# Reading an antibody interface on a DUF952 domain, swap by swap

## The chemical problem

The target is a DUF952 domain-containing protein from Aquisalinus; the sequence shown may be one domain of it.

Target sequence: MEPTIIYRLLTEEDWSAARADALVPRRAIDEADGYFHLSAENQLIETANLHFDGTDTLFALGFDAAALEADLKWEMAPKRGQEFPHFYGDALRVKHADRLLRLDRRPGGSFAVTGMDSL

The binder is an antibody Fv, a heavy variable domain (VH) paired with a light one (VL). Residues are numbered sequentially along each chain, not by an antibody scheme.

Starting binder, VH and VL: VH: EVQLVQSGAEVKKPGSSVKVSCKASGGSLKYYKVSWVRQAPGQGLEWMGGYKFQARIANYAQKFQGRVTITADESTSTAYMELSSLRSEDTAVYYCAREEKPDDDGPYSNTRYLEYWGQGTLVTVSS VL: DIQMTQSPSSLSASVGDRVTITCRASQSIETFLNWYQQKPGKAPKLLIYDASSLQSGVPSRFSGSGSGTDFTLTISSLQPEDFATYYCQQQYSAITTFGQGTKLEIK

Modelled complex:
Amino acid sequence: MEPTIIYRLLTEEDWSAARADALVPRRAIDEADGYFHLSAENQLIETANLHFDGTDTLFALGFDAAALEADLKWEMAPKRGQEFPHFYGDALRVKHADRLLRLDRRPGGSFAVTGMDSL
Amino acid sequence: EVQLVQSGAEVKKPGSSVKVSCKASGGSLKYYKVSWVRQAPGQGLEWMGGYKFQARIANYAQKFQGRVTITADESTSTAYMELSSLRSEDTAVYYCAREEKPDDDGPYSNTRYLEYWGQGTLVTVSS
Amino acid sequence: DIQMTQSPSSLSASVGDRVTITCRASQSIETFLNWYQQKPGKAPKLLIYDASSLQSGVPSRFSGSGSGTDFTLTISSLQPEDFATYYCQQQYSAITTFGQGTKLEIK
């Protein structure tokens, strides 16, 4: 069985902070909702395009969904018509990440995955 | 349009508990958080806690931690707030309100506010 | 929990006046602040969300500004229907909080 990998989108600044602290930083929306917002692989590009207009490079830190299972809930976002993975745990730790994707904005304005590093 | 209808006024003795209901009609609570907010006579609004229907998770203001329990029955679109160990200062109007997220398009919209409120439930705690 | 402090607690003003109400958060809440109006015997009504965005149906004489810890609600020309109590609310945290309120009375 292939593991299901779920991702946290990070700006360059977020990724730099996460490496330094060994903890994924919370965003304002995570504080307001009380969980870390994550994305399935097939949700990454649309989410990046909708919410990350101000940058041309992103990273996606990937986690095995099974490793997060105790605190993971899939919840509907009605406007998107999709369930998204939400992690209700206290901390999202860099040492538990499986991989890191690099995303770059192409001419024409859409992000694409341009690299991957195993972690 | 959603309407939140709360249970009726109650008179309680100190030391007892009260449970107030909040039922949605004309809409659903399934994808929403319901908040409980109280207002003592002549006083300001005080958020007590909230319940996320989909996640089935409650959060509570520190002041009420240990005395308030917020639950729900998803099949009837009803939220409940129970406040225990009542004191005279718990005399207040208790409101439920549905938290709206009008731009909720996934993980990164942070706009939210309380738009639909119940009519309020007066709870009087008298010796 | 994040504490929200409003100033003033009450004020008296005349129709046509410019009124300013402030709200201070105990920590940065970025722009995640709402303003509500409440009249006696009624549930609160949303005026401003995200610090400065006007809710549909709210008159343009209402405006909001601020970020971080300091926020302002302004009524540019007070009308008779604006006499009410005003509350700020932070929505930065899942544990949301209201300011203590500002009662605006007719002079």

This site asks for several kinds of chemistry at once. One side is a helical stretch with small residues, Ala28 and Ala32, beside acidic Glu31 and Asp33. Another is strand and loop surface rich in positive charge: Lys73, Lys79 and Arg80. Between them lie His37, Thr47, His51 and Phe52. In the starting model, VH Lys101 and VH Arg112 pair with target Asp33, the rest of CDR-H3 covers the middle, CDR-H2 runs along the strands, and VL touches the helix.

The effect of each sequence change is inferred from how a structure prediction model scores the interface; structures and outcomes alike are computed, not measured. Each candidate is compared with the baseline, the best design so far.

## VH Pro107Gly

VH Pro107 sits in CDR-H3. Its backbone hydrogen-bonds to target His37, and its ring packs against His37, Thr47 and Phe84. The swap to glycine removes the side chain.

Basically, Pro107Gly pushes predicted binding upward, and it joins the baseline. The backbone bond to His37 survives while the packing goes. Nearby, VH Asp103 gains a salt bridge with target Lys79. Perhaps the smaller residue lets the loop settle better against the target.

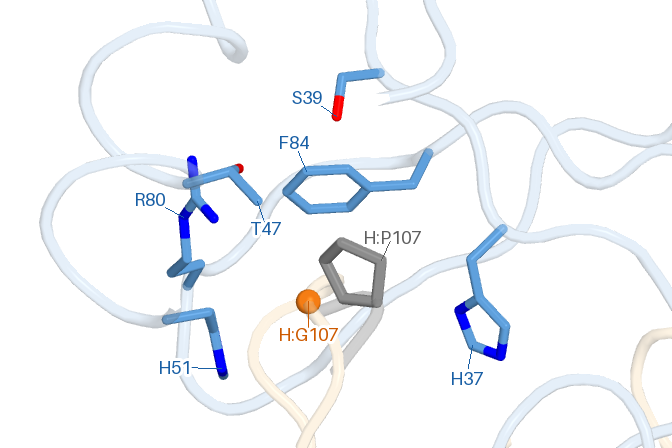
VH Pro107Gly near target His37, Thr47 and Phe84, with the old side chain in gray, the new one in orange and the target's residues in blue. These views use one predicted model apiece and draw its polar contacts as dashes; the description keeps to bonds found in a majority of the models.

## VH Lys101Tyr with VH Gly107Ser

Both swaps fall in CDR-H3. VH Lys101 forms a salt bridge with target Asp33; VH Gly107 holds His37 through its backbone.

Adding this pair to the binder should make binding much weaker, so the baseline stands. The model no longer settles on a placement, which leaves no new contacts to read. Tyrosine has no positive charge to offer Asp33, a plausible part of the loss, but the two swaps cannot be separated here.

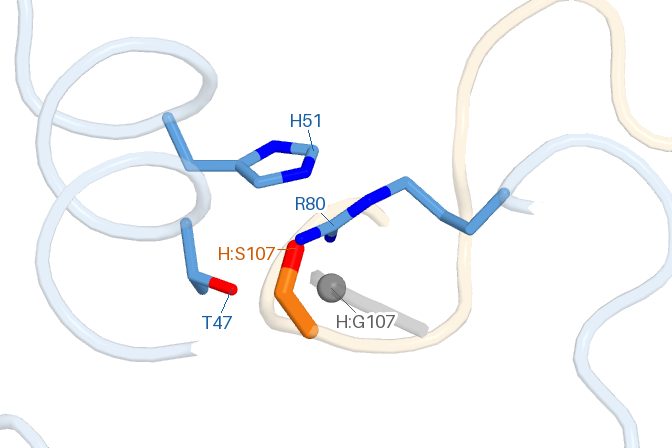
VH Gly107Ser, with target Thr47, His51 and Arg80.

## VH Tyr31Ile with VH Pro102Gln

VH Tyr31, in CDR-H1, packs on target Met76 and Pro78. VH Pro102, in CDR-H3, only grazes Lys79.

Following these swaps, the complex with the target is predicted to be far less stable, and the baseline is kept. Again no reliable placement emerges. The old contacts are too modest to explain so large a fall, and nothing here says which swap matters more.

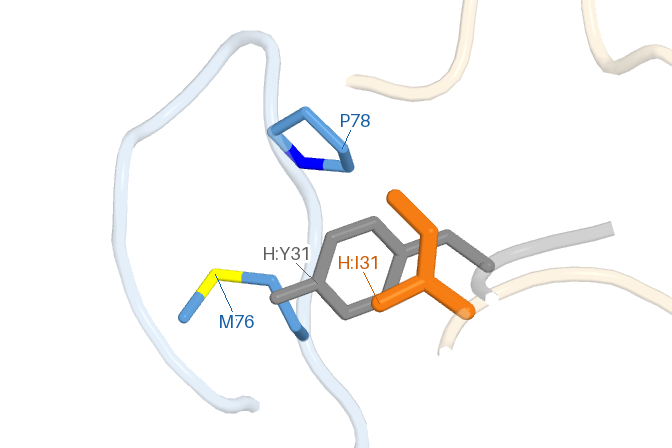
VH Tyr31Ile, with target Met76 and Pro78.

## VH Gly107Trp with VH Arg112Gly

VH Gly107 returns, now exchanged for the largest side chain. VH Arg112, also in CDR-H3, packs on target Ala32 and forms a salt bridge with Asp33.

Tagged Gly107Trp and Arg112Gly, the binder is now predicted to bind the target far less readily; the baseline is unchanged. The model finds no dependable pose. The candidate adds bulk at one position and deletes a charge at another, and either could plausibly hurt.

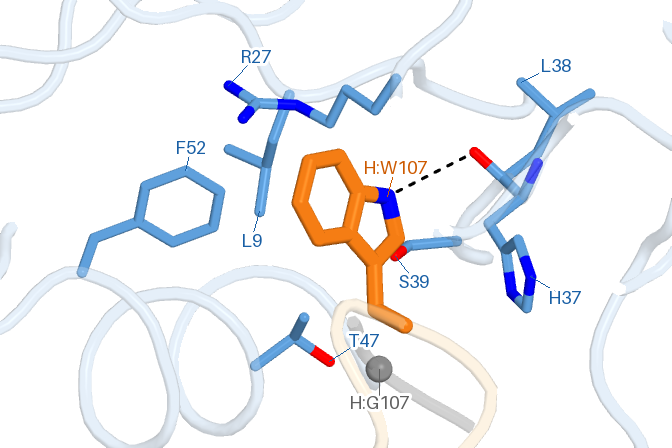
VH Gly107Trp, with target His37, Thr47 and Phe52.

## VH Tyr31Ile with VL Glu30Gln

VH Tyr31Ile comes back with a different partner. The tyrosine packs on target Met76 and Pro78, while VL Glu30, in CDR-L1, makes only slight contact with Ala28.

In terms of binding the target, the model puts this candidate on par with the baseline, which is retained. Isoleucine packs on the same two residues, and VL Gln30 touches Ala28 as lightly as before. A greasy side chain of either shape probably suits Met76 and Pro78. The earlier collapse with Tyr31Ile therefore probably needed Pro102Gln, alone or in combination.

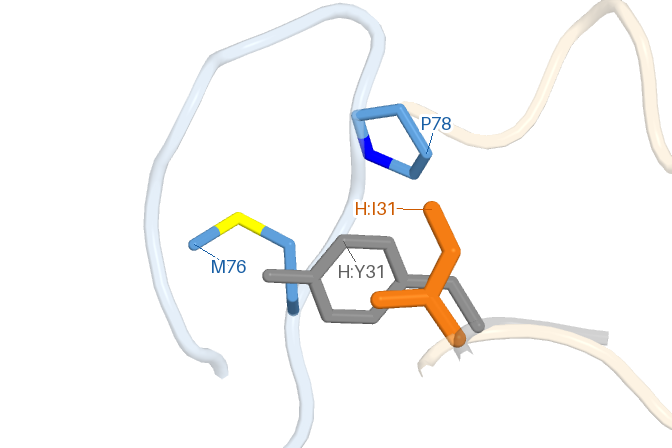
VH Tyr31Ile, with target Met76 and Pro78.

## VL Tyr92Arg with VL Ala94Val

Both positions lie in CDR-L3. VL Tyr92 packs on target Glu31 and pairs backbone to backbone with Ala32; VL Ala94 makes a similar backbone pairing with Glu31.

Basically, this pair pushes predicted binding upward, and both swaps enter the baseline. The backbone pairings persist. VL Arg92 also packs on Ala28 and forms a salt bridge with Glu31, so opposite charges may help, though Ala94Val could contribute too.

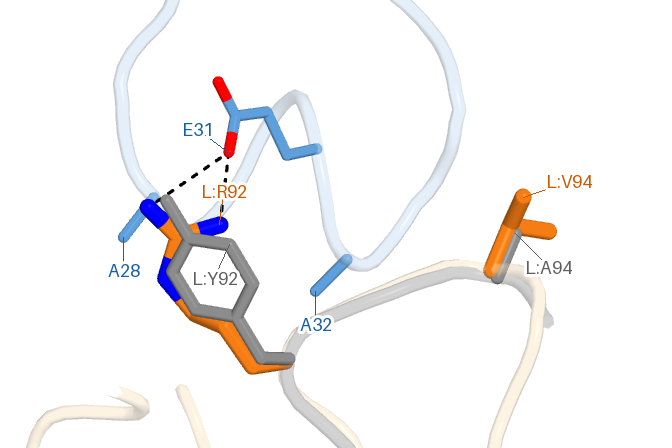
VL Tyr92Arg and VL Ala94Val, with target Ala28, Glu31 and Ala32.

## VH Ala55Ser

VH Ala55, in CDR-H2, packs on target Lys73 and Tyr88, and its backbone hydrogen-bonds to Lys73 and Glu75.

Adding Ala55Ser to the binder should make binding no different, and the baseline stays. Serine keeps the packing and the backbone bond to Glu75 but loses the one to Lys73. The two side chains are close in size, which likely explains the small effect.

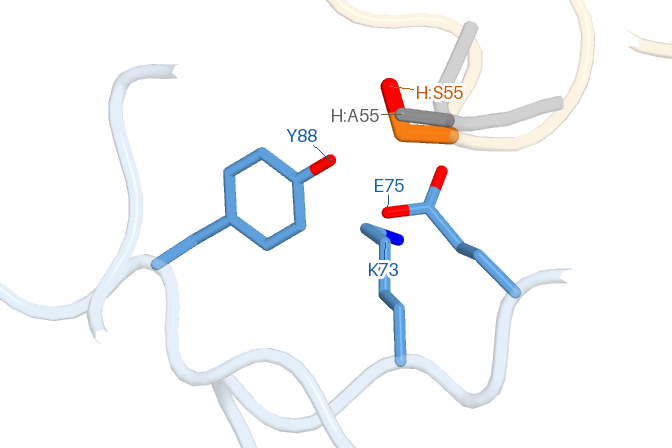
VH Ala55Ser, with target Lys73, Glu75 and Tyr88.

## VH Gln54Lys

VH Gln54, next door in CDR-H2, packs on target Glu75 and Met76, and its side chain hydrogen-bonds to the backbone of Met76.

Following Gln54Lys, the complex with the target is predicted to be far less stable, so the swap is dropped. Lysine gains a salt bridge with Glu83 but gives up all the contacts listed for glutamine. The new charge pair evidently fails to compensate, although these contacts alone may not account for so large a drop.

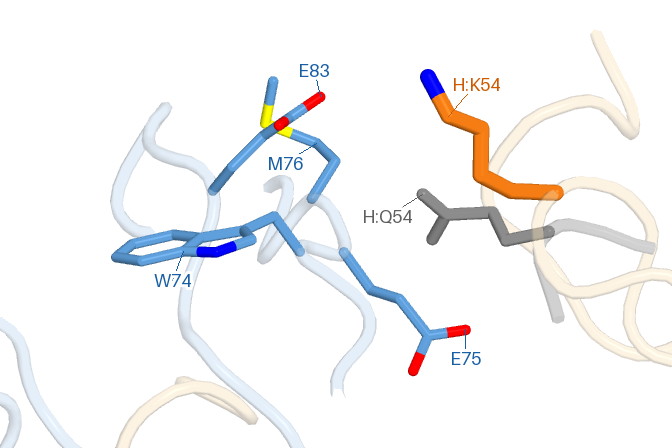
VH Gln54Lys, with target Glu75, Met76 and Glu83.

## VH Lys101Ser with VH Tyr108Gln

VH Lys101 again starts from its salt bridge with target Asp33. VH Tyr108, deep in CDR-H3, packs on Ile29, His37, His51 and Phe52, and its backbone hydrogen-bonds to His51.

Tagged Lys101Ser and Tyr108Gln, the binder is now predicted to bind the target less readily, and the baseline holds. Ser101 merely brushes Ile29, and Gln108 packs only on Arg27 and Phe52. Losing a charge and an aromatic ring together is a likely cause, with the shares unknown.

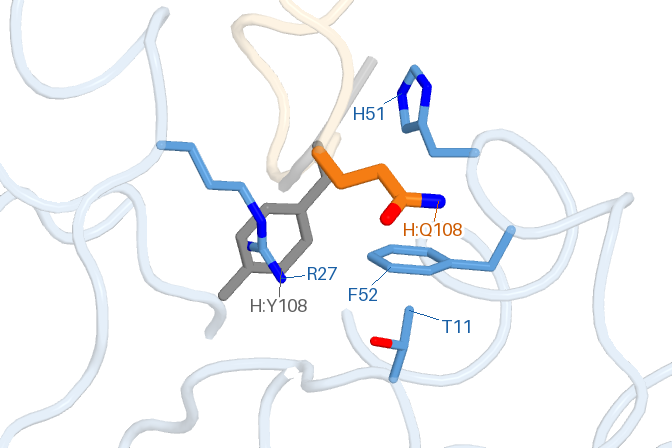
VH Tyr108Gln, with the old binder laid onto the new pose and target Arg27, His51 and Phe52 shown.

## VH Lys52Val with VH Ser109Ile

The side chain of VH Lys52, in CDR-H2, hydrogen-bonds to the backbone of target Asp33. VH Ser109, in CDR-H3, lightly meets Ile29 and His51.

In terms of binding the target, this candidate is presumably equal to the baseline, which remains in place. Val52 packs on Asp33 instead of bonding to it, and Ile109 packs on His51 with a new backbone bond there. Gains at one position may offset losses at the other. VH Gln54 also lets go of Met76 here at no net predicted cost, so that loss alone is a poor explanation for the Gln54Lys result.

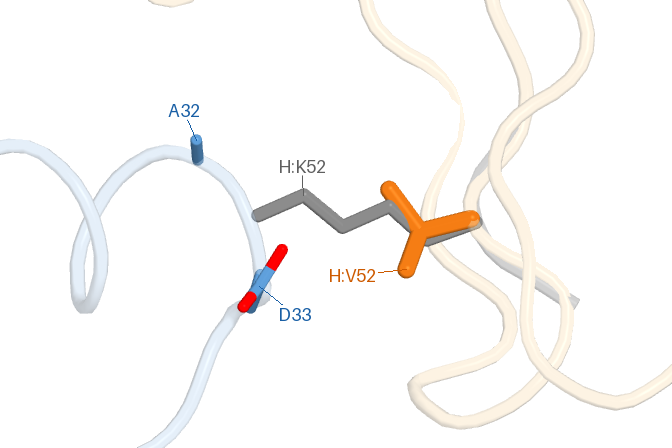
VH Lys52Val, with the old binder laid onto the new pose and target Ala32 and Asp33 shown.

## VH Gly106His with VH Arg112Ser

VH Gly106, in CDR-H3, sits lightly against target His37, Ala77, Arg80 and Phe84. VH Arg112 holds its salt bridge with Asp33.

Basically, the two swaps push predicted binding sharply downward, and neither is kept. Yet His106 gains many contacts, including packing on His37 and Phe84 and a hydrogen bond to His86. Ser112 has no steady partner, and the whole pose shifts. The added bulk may displace the binder, but the lost arginine charge may matter as well.

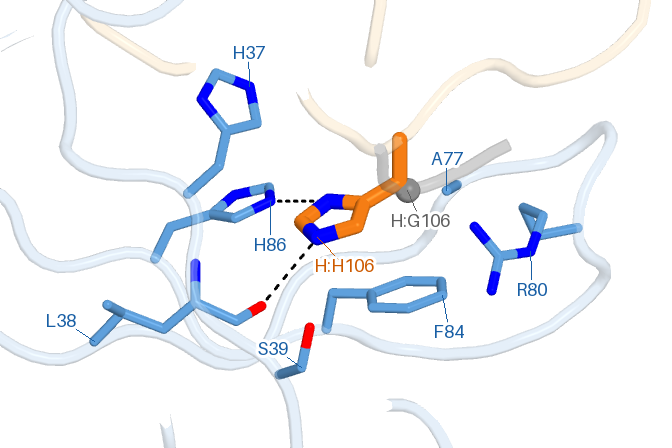
VH Gly106His, with target His37, Arg80, Phe84 and His86.

## VL Arg92Phe with VL Val94Tyr

VL Arg92 packs on target Ala28 and Glu31, bridges to Glu31 by charge and pairs with the backbone of Ala32. VL Val94 pairs with the backbone of Glu31.

Adding these swaps to the binder should make binding no different, so the baseline is untouched. Phe92 loses the salt bridge but still packs on Glu31, Tyr94 adds packing on Gly34, and both backbone pairings remain. The charge at position 92 thus looks useful rather than essential, unless Tyr94 is making up for its loss.

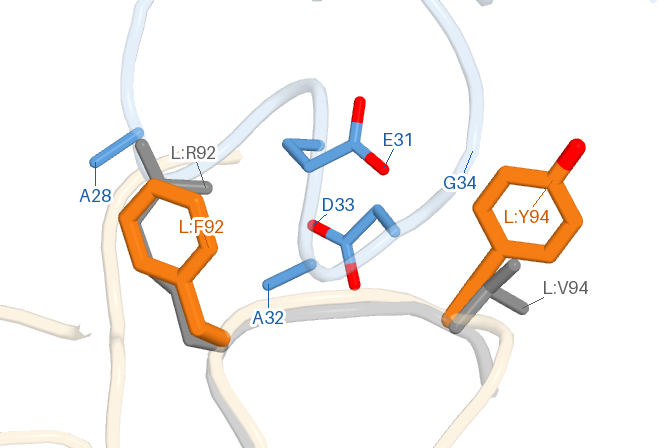
VL Arg92Phe and VL Val94Tyr, with target Ala28, Glu31 and Gly34.

## VH Gly106Ser

Here VH Gly106, with its light contacts to target His37, Ala77, Arg80 and Phe84, changes alone.

Following Gly106Ser, the complex with the target is predicted to be less stable, and glycine stays in the baseline. Ser106 gains a hydrogen bond to Arg80 and packs on Arg80 and Phe84, but neighboring VH Asp105 loses its hold on Arg80 and its bond to His51. Even a small side chain seems to disturb this tight spot.

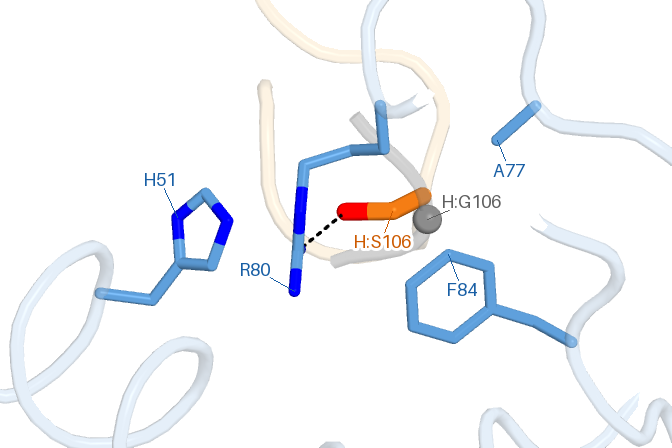
VH Gly106Ser, with target His51, Arg80 and Phe84.

## VH Ala55Tyr with VH Asp105Pro

VH Ala55 packs on target Lys73 and Tyr88 and bonds to Lys73 and Glu75 through its backbone. VH Asp105 packs on His51, Lys79 and Arg80, with hydrogen bonds to His51 and, from its backbone, to Arg80.

Tagged Ala55Tyr and Asp105Pro, the binder is now predicted to bind the target far less readily; the baseline survives. No trustworthy pose remains. Proline brings no negative charge to a basic patch, and tyrosine is much bulkier than alanine, so both are suspects.

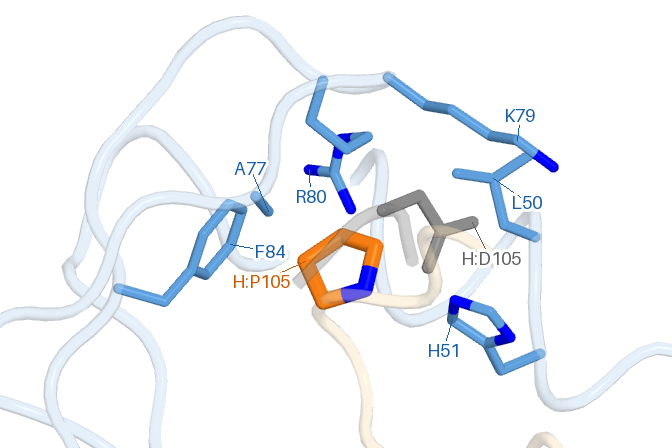
VH Asp105Pro, with target His51, Lys79 and Arg80.

## VH Ile57Val with VH Asn110Gly

VH Ile57, in CDR-H2, packs on target Tyr88. VH Asn110, in CDR-H3, makes only faint contact with Ile29.

In terms of binding the target, these swaps presumably make the binder superior to the baseline, and both are adopted. Val57 packs on Lys73 as well as Tyr88, while Gly110 touches Ile29 as faintly as before. Trimming side chains may ease the fit, but the pair gives no separate credit.

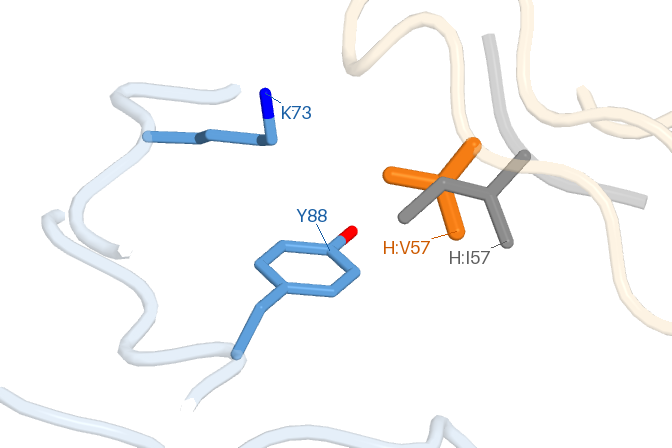
VH Ile57Val, with target Lys73 and Tyr88.

## The best design

The overall best carries VH Pro107Gly, VH Ile57Val, VH Asn110Gly, VL Tyr92Arg and VL Ala94Val. It is predicted to bind far better than the starting binder, though whether it binds in reality is unknown.

Best binder, VH and VL: VH: EVQLVQSGAEVKKPGSSVKVSCKASGGSLKYYKVSWVRQAPGQGLEWMGGYKFQARVANYAQKFQGRVTITADESTSTAYMELSSLRSEDTAVYYCAREEKPDDDGGYSGTRYLEYWGQGTLVTVSS VL: DIQMTQSPSSLSASVGDRVTITCRASQSIETFLNWYQQKPGKAPKLLIYDASSLQSGVPSRFSGSGSGTDFTLTISSLQPEDFATYYCQQQRSVITTFGQGTKLEIK

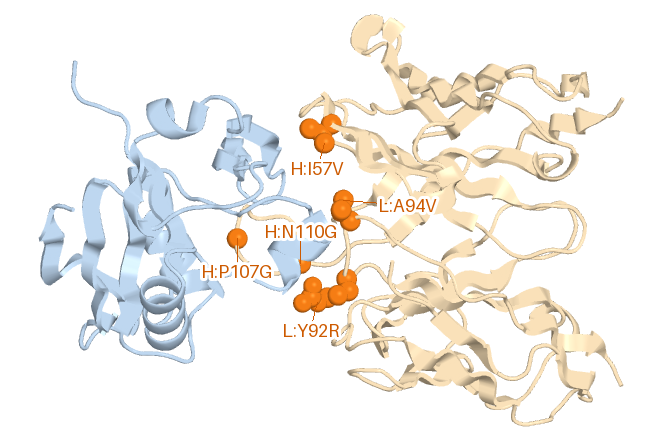
The whole complex, with the target in pale blue, the binder in pale orange and the side chains that differ from the start as orange spheres.

## What this target wants from a binder

The predictions favor positive charge facing target Asp33, supplied by VH Lys101 and VH Arg112. Every candidate that removes either one does worse, though always alongside another swap. They also favor acidic residues in CDR-H3 facing Lys79 and Arg80, where VH Asp103 and VH Asp105 sit, and an aromatic at VH 108 to fill the pocket around Thr47, His51 and Phe52. The evidence for Asp105 and Tyr108 also comes only from paired swaps.

Glycine is favored at VH 106, where serine alone is worse, and at VH 107, where it beats proline on its own; larger residues at 107 fail only in company. In CDR-H2, glutamine suits position 54 and lysine does not, a small residue suits 55, and valine serves well at 57. VH 31 accepts tyrosine or isoleucine against Met76 and Pro78. On VL, position 92 can use arginine near Glu31 or an aromatic, provided the backbone pairing with the helix is kept.

What to avoid, on these predictions, is bulk in the glycine stretch of CDR-H3 and the loss of charges that face opposite charges. New contacts are no guarantee either: VH Gly106His gains many, and its candidate still falls far behind.